Mutating a nanobody against a putative quinol monooxygenase

The target is a putative quinol monooxygenase from Sessilibacter corallicola, and the sequence used here may be a single domain of it. The site spans a helical patch rich in aromatic side chains and the neighboring beta strands, which present more polar and charged groups.

Target sequence: MSFVVISHVKYPAELAEKIQQAGQDLVPVIRAQPGIISFNFHKGNDENCTMMYWECESDQAYAACFQAPEWLSIMEANKALFASEGVEFAQSTYTKLA

Starting binder, a nanobody (VHH): QVQLQESGGGLVQPGGSLRLSCAASGSISGYNRVGWYRQAPGKQREQVATIIFVDLIAYADSVKGRFTISRDNAKNTVYLQMNSLKPEDTAVYYCNAIRRENSGWRDTSWGQGTQVTVSS

Numbering runs sequentially along each chain, with no antibody scheme applied. All structures here are computer models, and every effect on binding is predicted from them rather than measured.

In the starting model, the binder's CDR2 rests on the helices through Ile52, Phe53, Val54 and Leu56. CDR1 contributes Asn32 and Arg33, while CDR3 meets the strands with Arg100, Asn102 and Arg106. Each variant carries one binder mutation and is compared with the template, meaning the best design up to that point.

1. Arginine 33 to proline likely makes the nanobody a looser binder than the template. Arg33, in CDR1, hydrogen bonds to the backbone of target Phe82, Ala83, Ser84 and Val87, where a helix ends and runs into a loop. Such places tend to expose carbonyl oxygens, and proline has no donor to offer them. The variant cannot be placed reliably on the target, so this explanation is an inference from the old contacts.

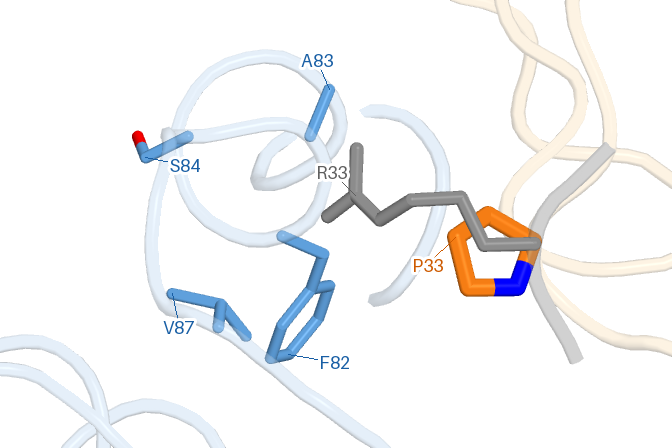
Arginine 33 to proline, overlaid on the template's pose, with the old side chain gray, the new one orange, and target Phe82, Ala83, Ser84 and Val87 blue. In every panel, a dashed line is a polar contact in that particular model; the text counts only contacts that most of the models share.

2. Introduced into the binder, arginine 33 to tyrosine gives a lower predicted affinity. Tyrosine can donate a hydrogen bond, but a hydroxyl on a rigid ring is probably a poor substitute for a charged guanidinium that reaches along the target backbone. The model again finds no dependable binding geometry, and Arg33 stays.

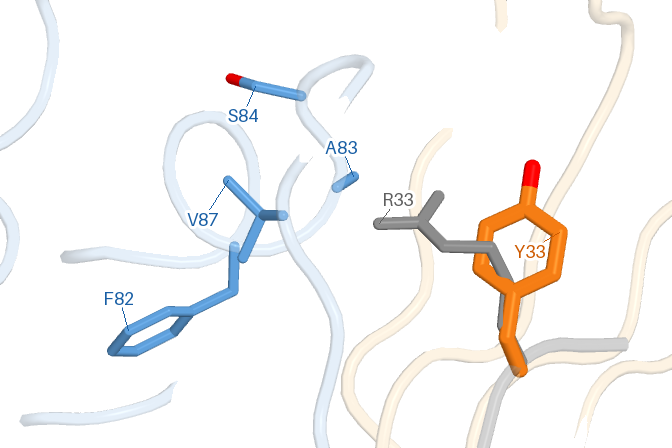
Arginine 33 to tyrosine, overlaid on the template's pose beside target Phe82, Ala83, Ser84 and Val87.

3. What is modeled here is arginine 100 to aspartate, and it appears to impair binding. Arg100, in CDR3, lies against target Lys10, Glu88 and Ala90 and forms a salt bridge with the glutamate. An acid would remove the like-charge pairing with target Lys10, but it would create another with Glu88 and shorten the side chain. That seems a poor trade, although the variant's pose is too uncertain to confirm it.

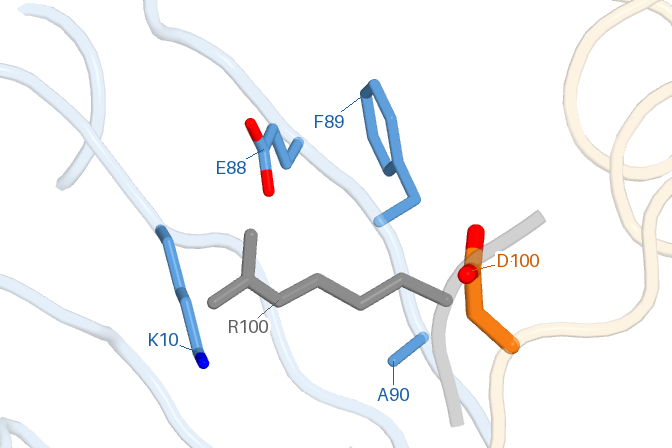
Arginine 100 to aspartate, with target Lys10, Glu88, Phe89 and Ala90.

4. Introducing isoleucine 52 to threonine lowers the binder's predicted affinity. Ile52, in CDR2, sits against target Phe82 and Ala83. Threonine keeps the beta branch but is smaller and brings a hydroxyl to a nonpolar surface. No trustworthy pose emerges, so the loss of hydrophobic contact is only the likely cause.

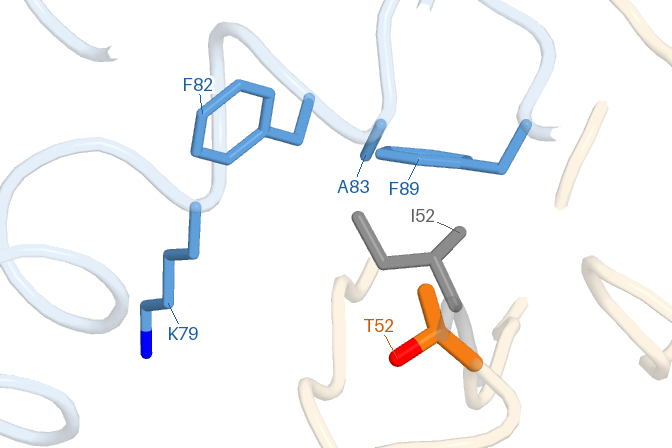
Isoleucine 52 to threonine, superimposed on the template's pose near target Lys79, Phe82, Ala83 and Phe89.

5. According to the prediction, asparagine 102 to histidine makes the binder worse at holding the target. Asn102, in CDR3, hydrogen bonds to the backbone of target Ile6 and to target His8 and Ser92. A compact amide can donate and accept at once, and a larger imidazole presumably cannot match that geometry. Where the histidine would sit is unresolved.

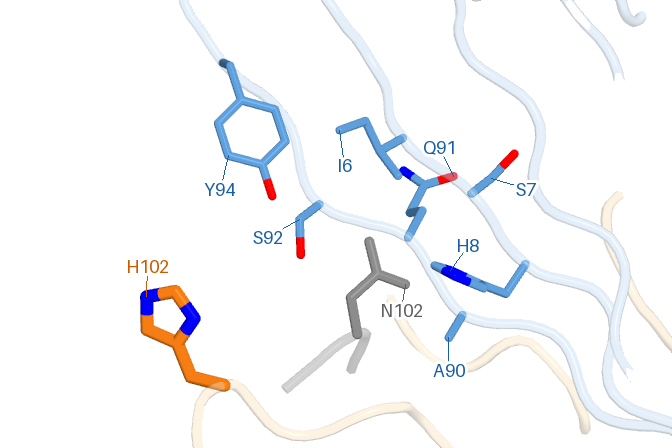
Asparagine 102 to histidine, superimposed on the template's pose near target Ile6, His8, Gln91 and Ser92.

6. What phenylalanine 53 to leucine does, basically, is reduce predicted binding. Phe53, in CDR2, contacts the rings of target Phe66 and Trp71. Leucine is still hydrophobic, but it lacks the reach and flat face that may suit this aromatic patch. The model does not settle on a pose that could test the idea.

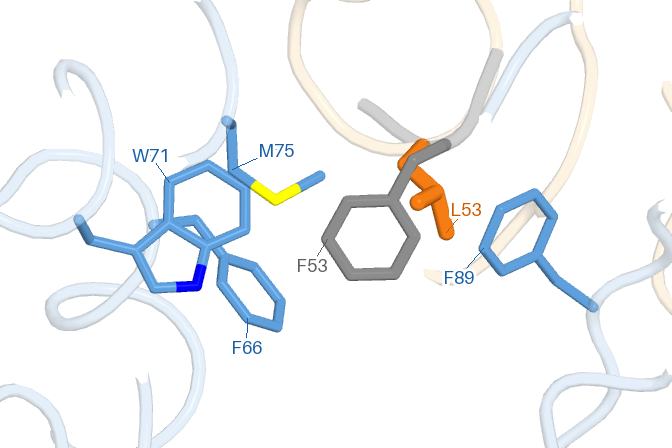
Phenylalanine 53 to leucine, with target Phe66, Trp71, Met75 and Phe89.

7. Asparagine 32 to tyrosine likely loosens the binder's hold relative to the template. Asn32, in CDR1, touches target Phe89. A tyrosine could in principle pair with that ring, but it may be too bulky for the space. With no reliable placement of the variant, the cause stays open, and the starting design remains the template.

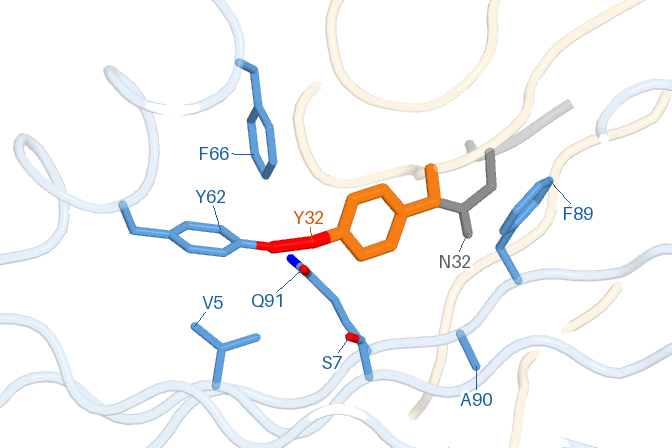
Asparagine 32 to tyrosine, with target Tyr62, Phe66, Phe89 and Gln91 among the residues drawn.

8. Once in the binder, alanine 58 to tyrosine gives a greatly improved predicted affinity. Ala58, in CDR2, only grazes target Ala83, whereas the tyrosine lies against both Ala80 and Ala83 on that helix. Alanines a turn apart leave a low, nonpolar surface, and covering it with a ring plausibly explains the gain. Elsewhere, binder Asn102 picks up contact with target Ala90, and binder Arg33 loses its hydrogen bond to the backbone of target Ser84. This variant becomes the template.

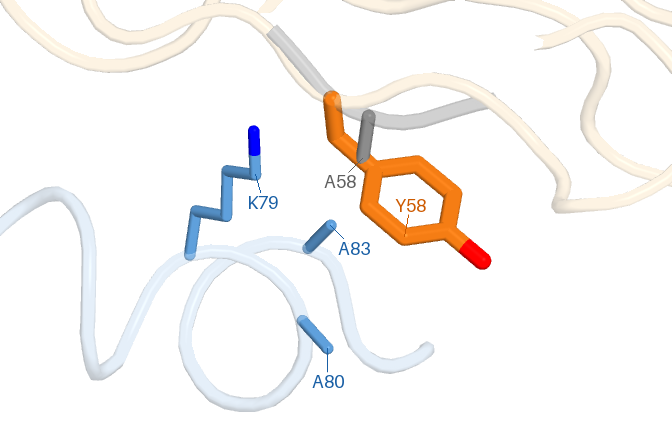
Alanine 58 to tyrosine, with target Lys79, Ala80 and Ala83.

9. The mutation modeled in this case is arginine 33 to lysine, and it appears to impair binding severely. Locally, little looks amiss: the lysine hydrogen bonds to the backbone of target Phe82, Ala83, Ser84 and Val87 and also touches Phe89. However, the whole binder shifts. Its Phe53 leaves target Phe66 and Trp71 for Met75, and its Val54 also loses target Phe66. A new salt bridge from binder Arg45 to target Glu85 and a contact from binder Ile98 to target Glu88 evidently do not compensate. Arginine's shape may therefore help position the binder in a way that charge alone cannot, and it is retained.

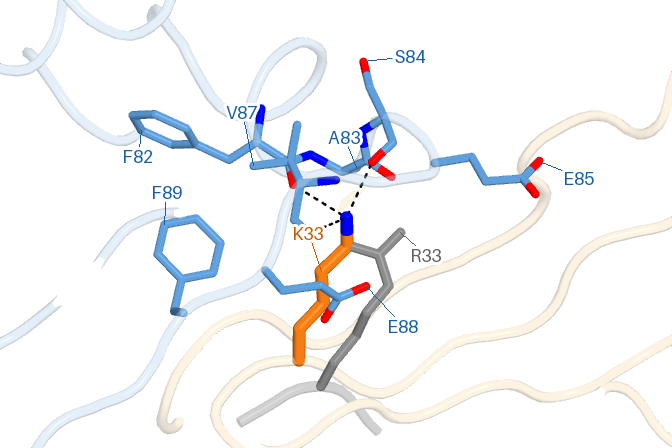
Arginine 33 to lysine, with target Phe82, Ala83, Ser84, Val87 and Phe89.

10. Introducing isoleucine 52 to leucine raises the computed affinity. In the current template, binder Ile52 contacts only target Ala83, while leucine reaches Phe82 and Phe89 as well. Moving the branch one carbon outward seems to put the nonpolar bulk closer to those rings. The neighbors adjust too: binder Val54 takes over target Trp71 from binder Phe53, binder Leu56 leaves target Glu76 and Phe82, and binder Ile98 meets target Glu88. Leu52 is carried forward alongside Tyr58.

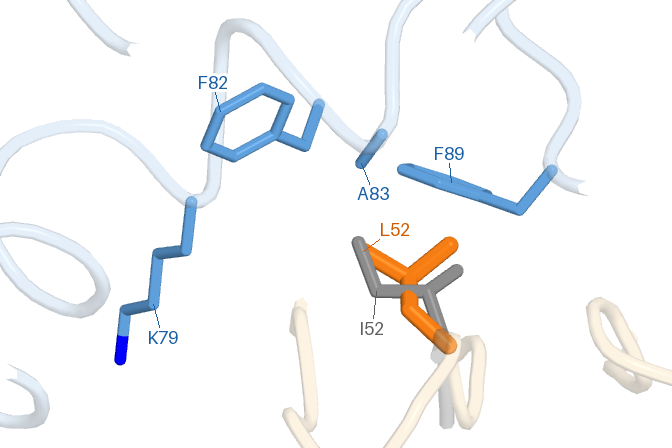
Isoleucine 52 to leucine, with target Lys79, Phe82, Ala83 and Phe89.

11. According to the prediction, phenylalanine 53 to leucine makes this updated template worse at holding the target. Binder Phe53 now lies against target Phe89 and Gln91, and leucine keeps only Phe89. Next door, binder Val54 loses target Phe66 and Trp71. Leucine has thus fallen short in two different settings, which suggests that the larger ring both fills space and helps seat the adjacent part of CDR2.

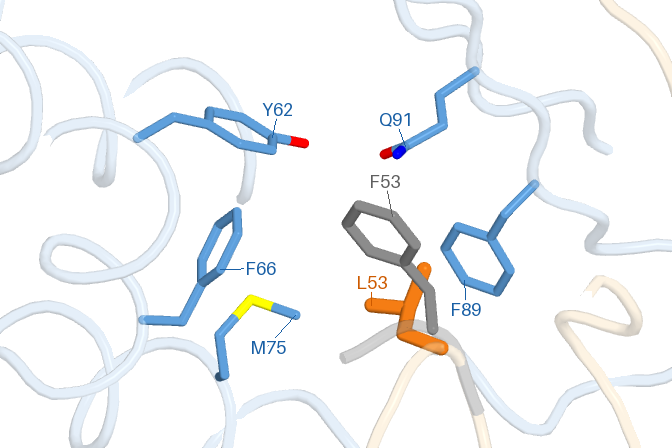
Phenylalanine 53 to leucine, with target Tyr62, Phe66, Met75, Phe89 and Gln91.

12. What asparagine 32 to glutamate does, in the model, is sharply reduce binding. Binder Asn32 only brushes target Phe89, Ala90 and Gln91, whereas glutamate packs against Phe89 and hydrogen bonds to its backbone. The cost appears elsewhere: binder Ile98 and Arg100 lose their packing against target Glu88, and binder Asn102 loses its bond to the backbone of target Ile6. Together with the tyrosine result, this hints that a larger residue at position 32 disturbs more than it adds, so the asparagine stays.

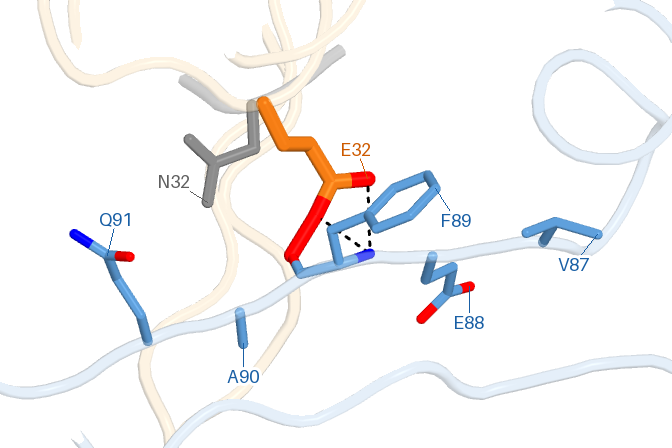
Asparagine 32 to glutamate, with target Val87, Glu88, Phe89, Ala90 and Gln91.

13. Leucine 52 to glutamate likely makes the nanobody a much looser binder than the template. Binder Leu52 sits among target Phe82, Ala83 and Phe89, whose side chains cannot repay a carboxylate for the water it would shed. The variant has no convincing pose, but this reading agrees with the threonine result at the same position.

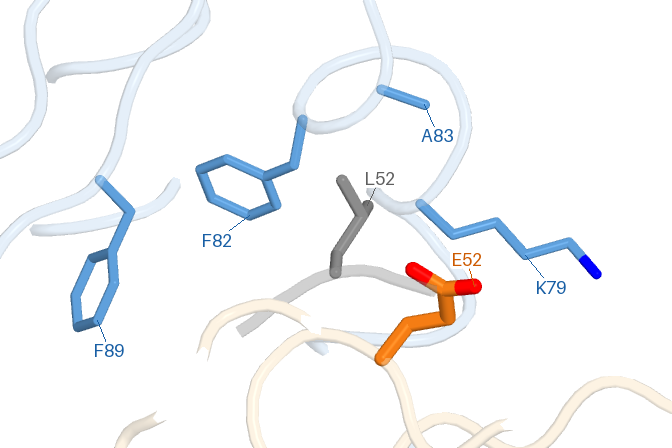
Leucine 52 to glutamate, with target Lys79, Phe82, Ala83 and Phe89.

14. Introduced into the current template, asparagine 102 to histidine gives a badly compromised predicted affinity. This time the new contacts can be seen. The histidine packs against target Ile6, His8 and Ser92 and keeps a hydrogen bond to His8, but the bonds to Ser92 and the Ile6 backbone are gone. Packing apparently cannot replace the amide's polar network, and the mutation is dropped.

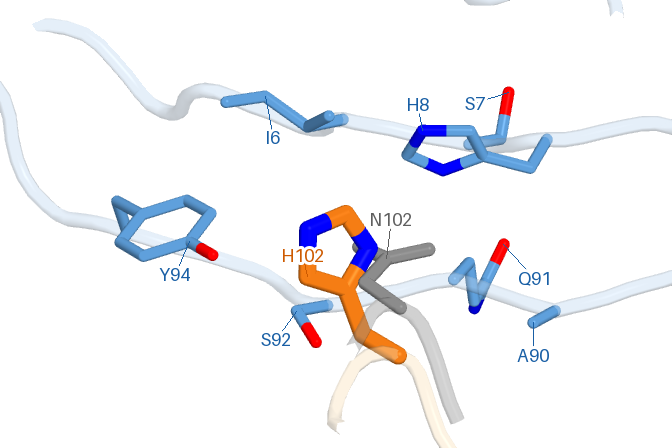
Asparagine 102 to histidine, with target Ile6, His8, Ala90, Gln91 and Ser92.

15. Modeled on the same template, arginine 100 to aspartate appears to impair binding heavily. The salt bridge to target Glu88 disappears, as does the packing against Lys10 and Glu88. The aspartate retains target Ala90 but puts its negative charge near the glutamate. Binder Ile98 also loses target Glu88, while binder Asn102 gains some packing with target Ser92. Turning an attraction into a repulsion is the likeliest cause, and Arg100 stays.

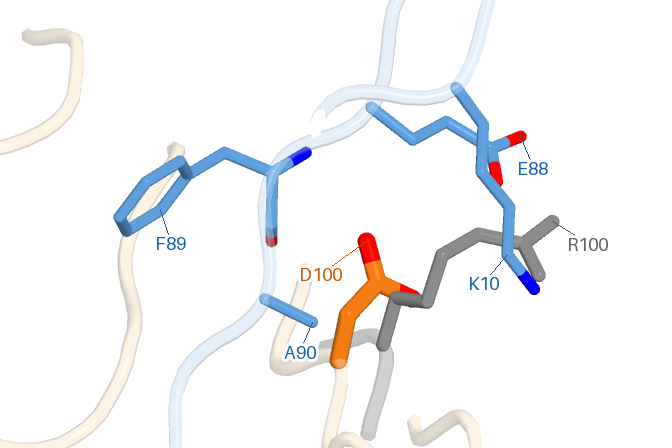
Arginine 100 to aspartate, beside target Lys10, Glu88, Phe89 and Ala90.

16. Introducing valine 54 to tyrosine raises the binder's predicted affinity. Val54, in CDR2, touches target Phe66 and Trp71. Tyrosine keeps both, extends to target Tyr62 and Phe89, and hydrogen bonds to Tyr62. Binder Phe53 also gains contact with target Phe82. A ring with a polar tip seems well matched to an aromatic cluster that has a hydroxyl of its own, and the mutation is kept.

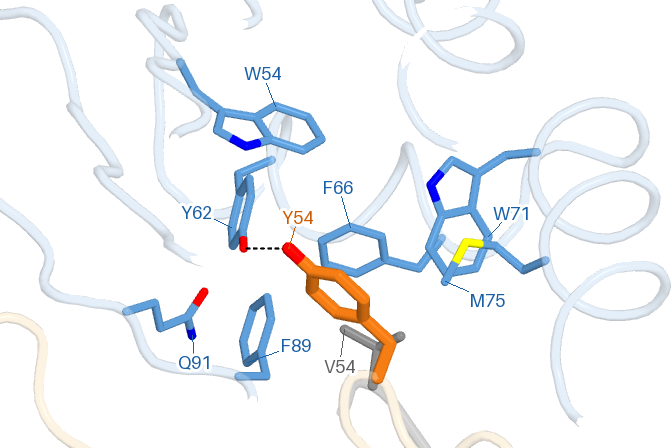
Binder valine 54 to tyrosine, with the target's Trp54, Tyr62, Phe66, Trp71 and Phe89.

The best design overall combines alanine 58 to tyrosine, isoleucine 52 to leucine and valine 54 to tyrosine, all in CDR2. It is predicted to bind far better than the starting nanobody, and its interface is modeled with confidence.

Final sequence: QVQLQESGGGLVQPGGSLRLSCAASGSISGYNRVGWYRQAPGKQREQVATILFYDLIYYADSVKGRFTISRDNAKNTVYLQMNSLKPEDTAVYYCNAIRRENSGWRDTSWGQGTQVTVSS

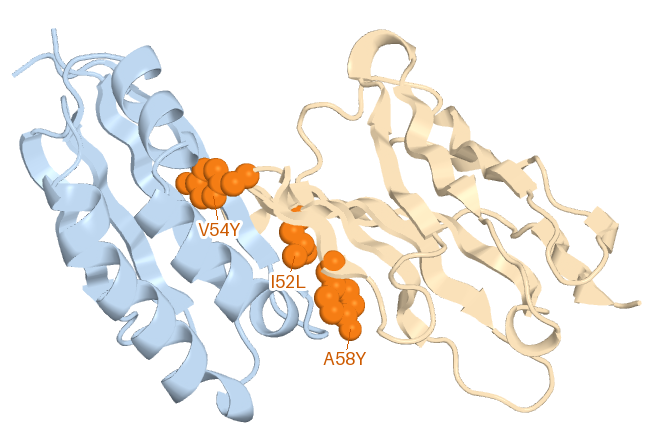
The whole final complex, with the target pale blue, the binder pale orange and the side chains that differ from the start shown as orange spheres.

On the helical side of this target, the predictions favor broad hydrophobic and aromatic coverage from CDR2. That means leucine at binder position 52 against target Phe82 and Ala83, phenylalanine at 53 against target Met75, Phe82 and Phe89, tyrosine at 54 reaching target Tyr62, and tyrosine at 58 over target Ala80 and Ala83. In the final model, binder Leu56 adds packing against target Met75, the backbone of binder Ile57 hydrogen bonds to target Lys79, and framework Gln47 bonds to the backbone of target Ala83, although none of these positions is tested by mutation.

Along the loop and strands, the predictions favor specific polar side chains: binder Arg33 for the target backbone at the end of the helix, Asn102 for target Ile6, His8 and Ser92, and Arg100, accompanied by the untested Arg106, for target Glu88. They disfavor polar or charged residues at binder position 52, a smaller aliphatic residue at 53, larger residues at 32, an acid at 100 and histidine at 102. Even a conservative mutation deserves a look at the whole interface, since lysine at 33 keeps the local hydrogen bonds yet is predicted to shift the binder and weaken its hold greatly.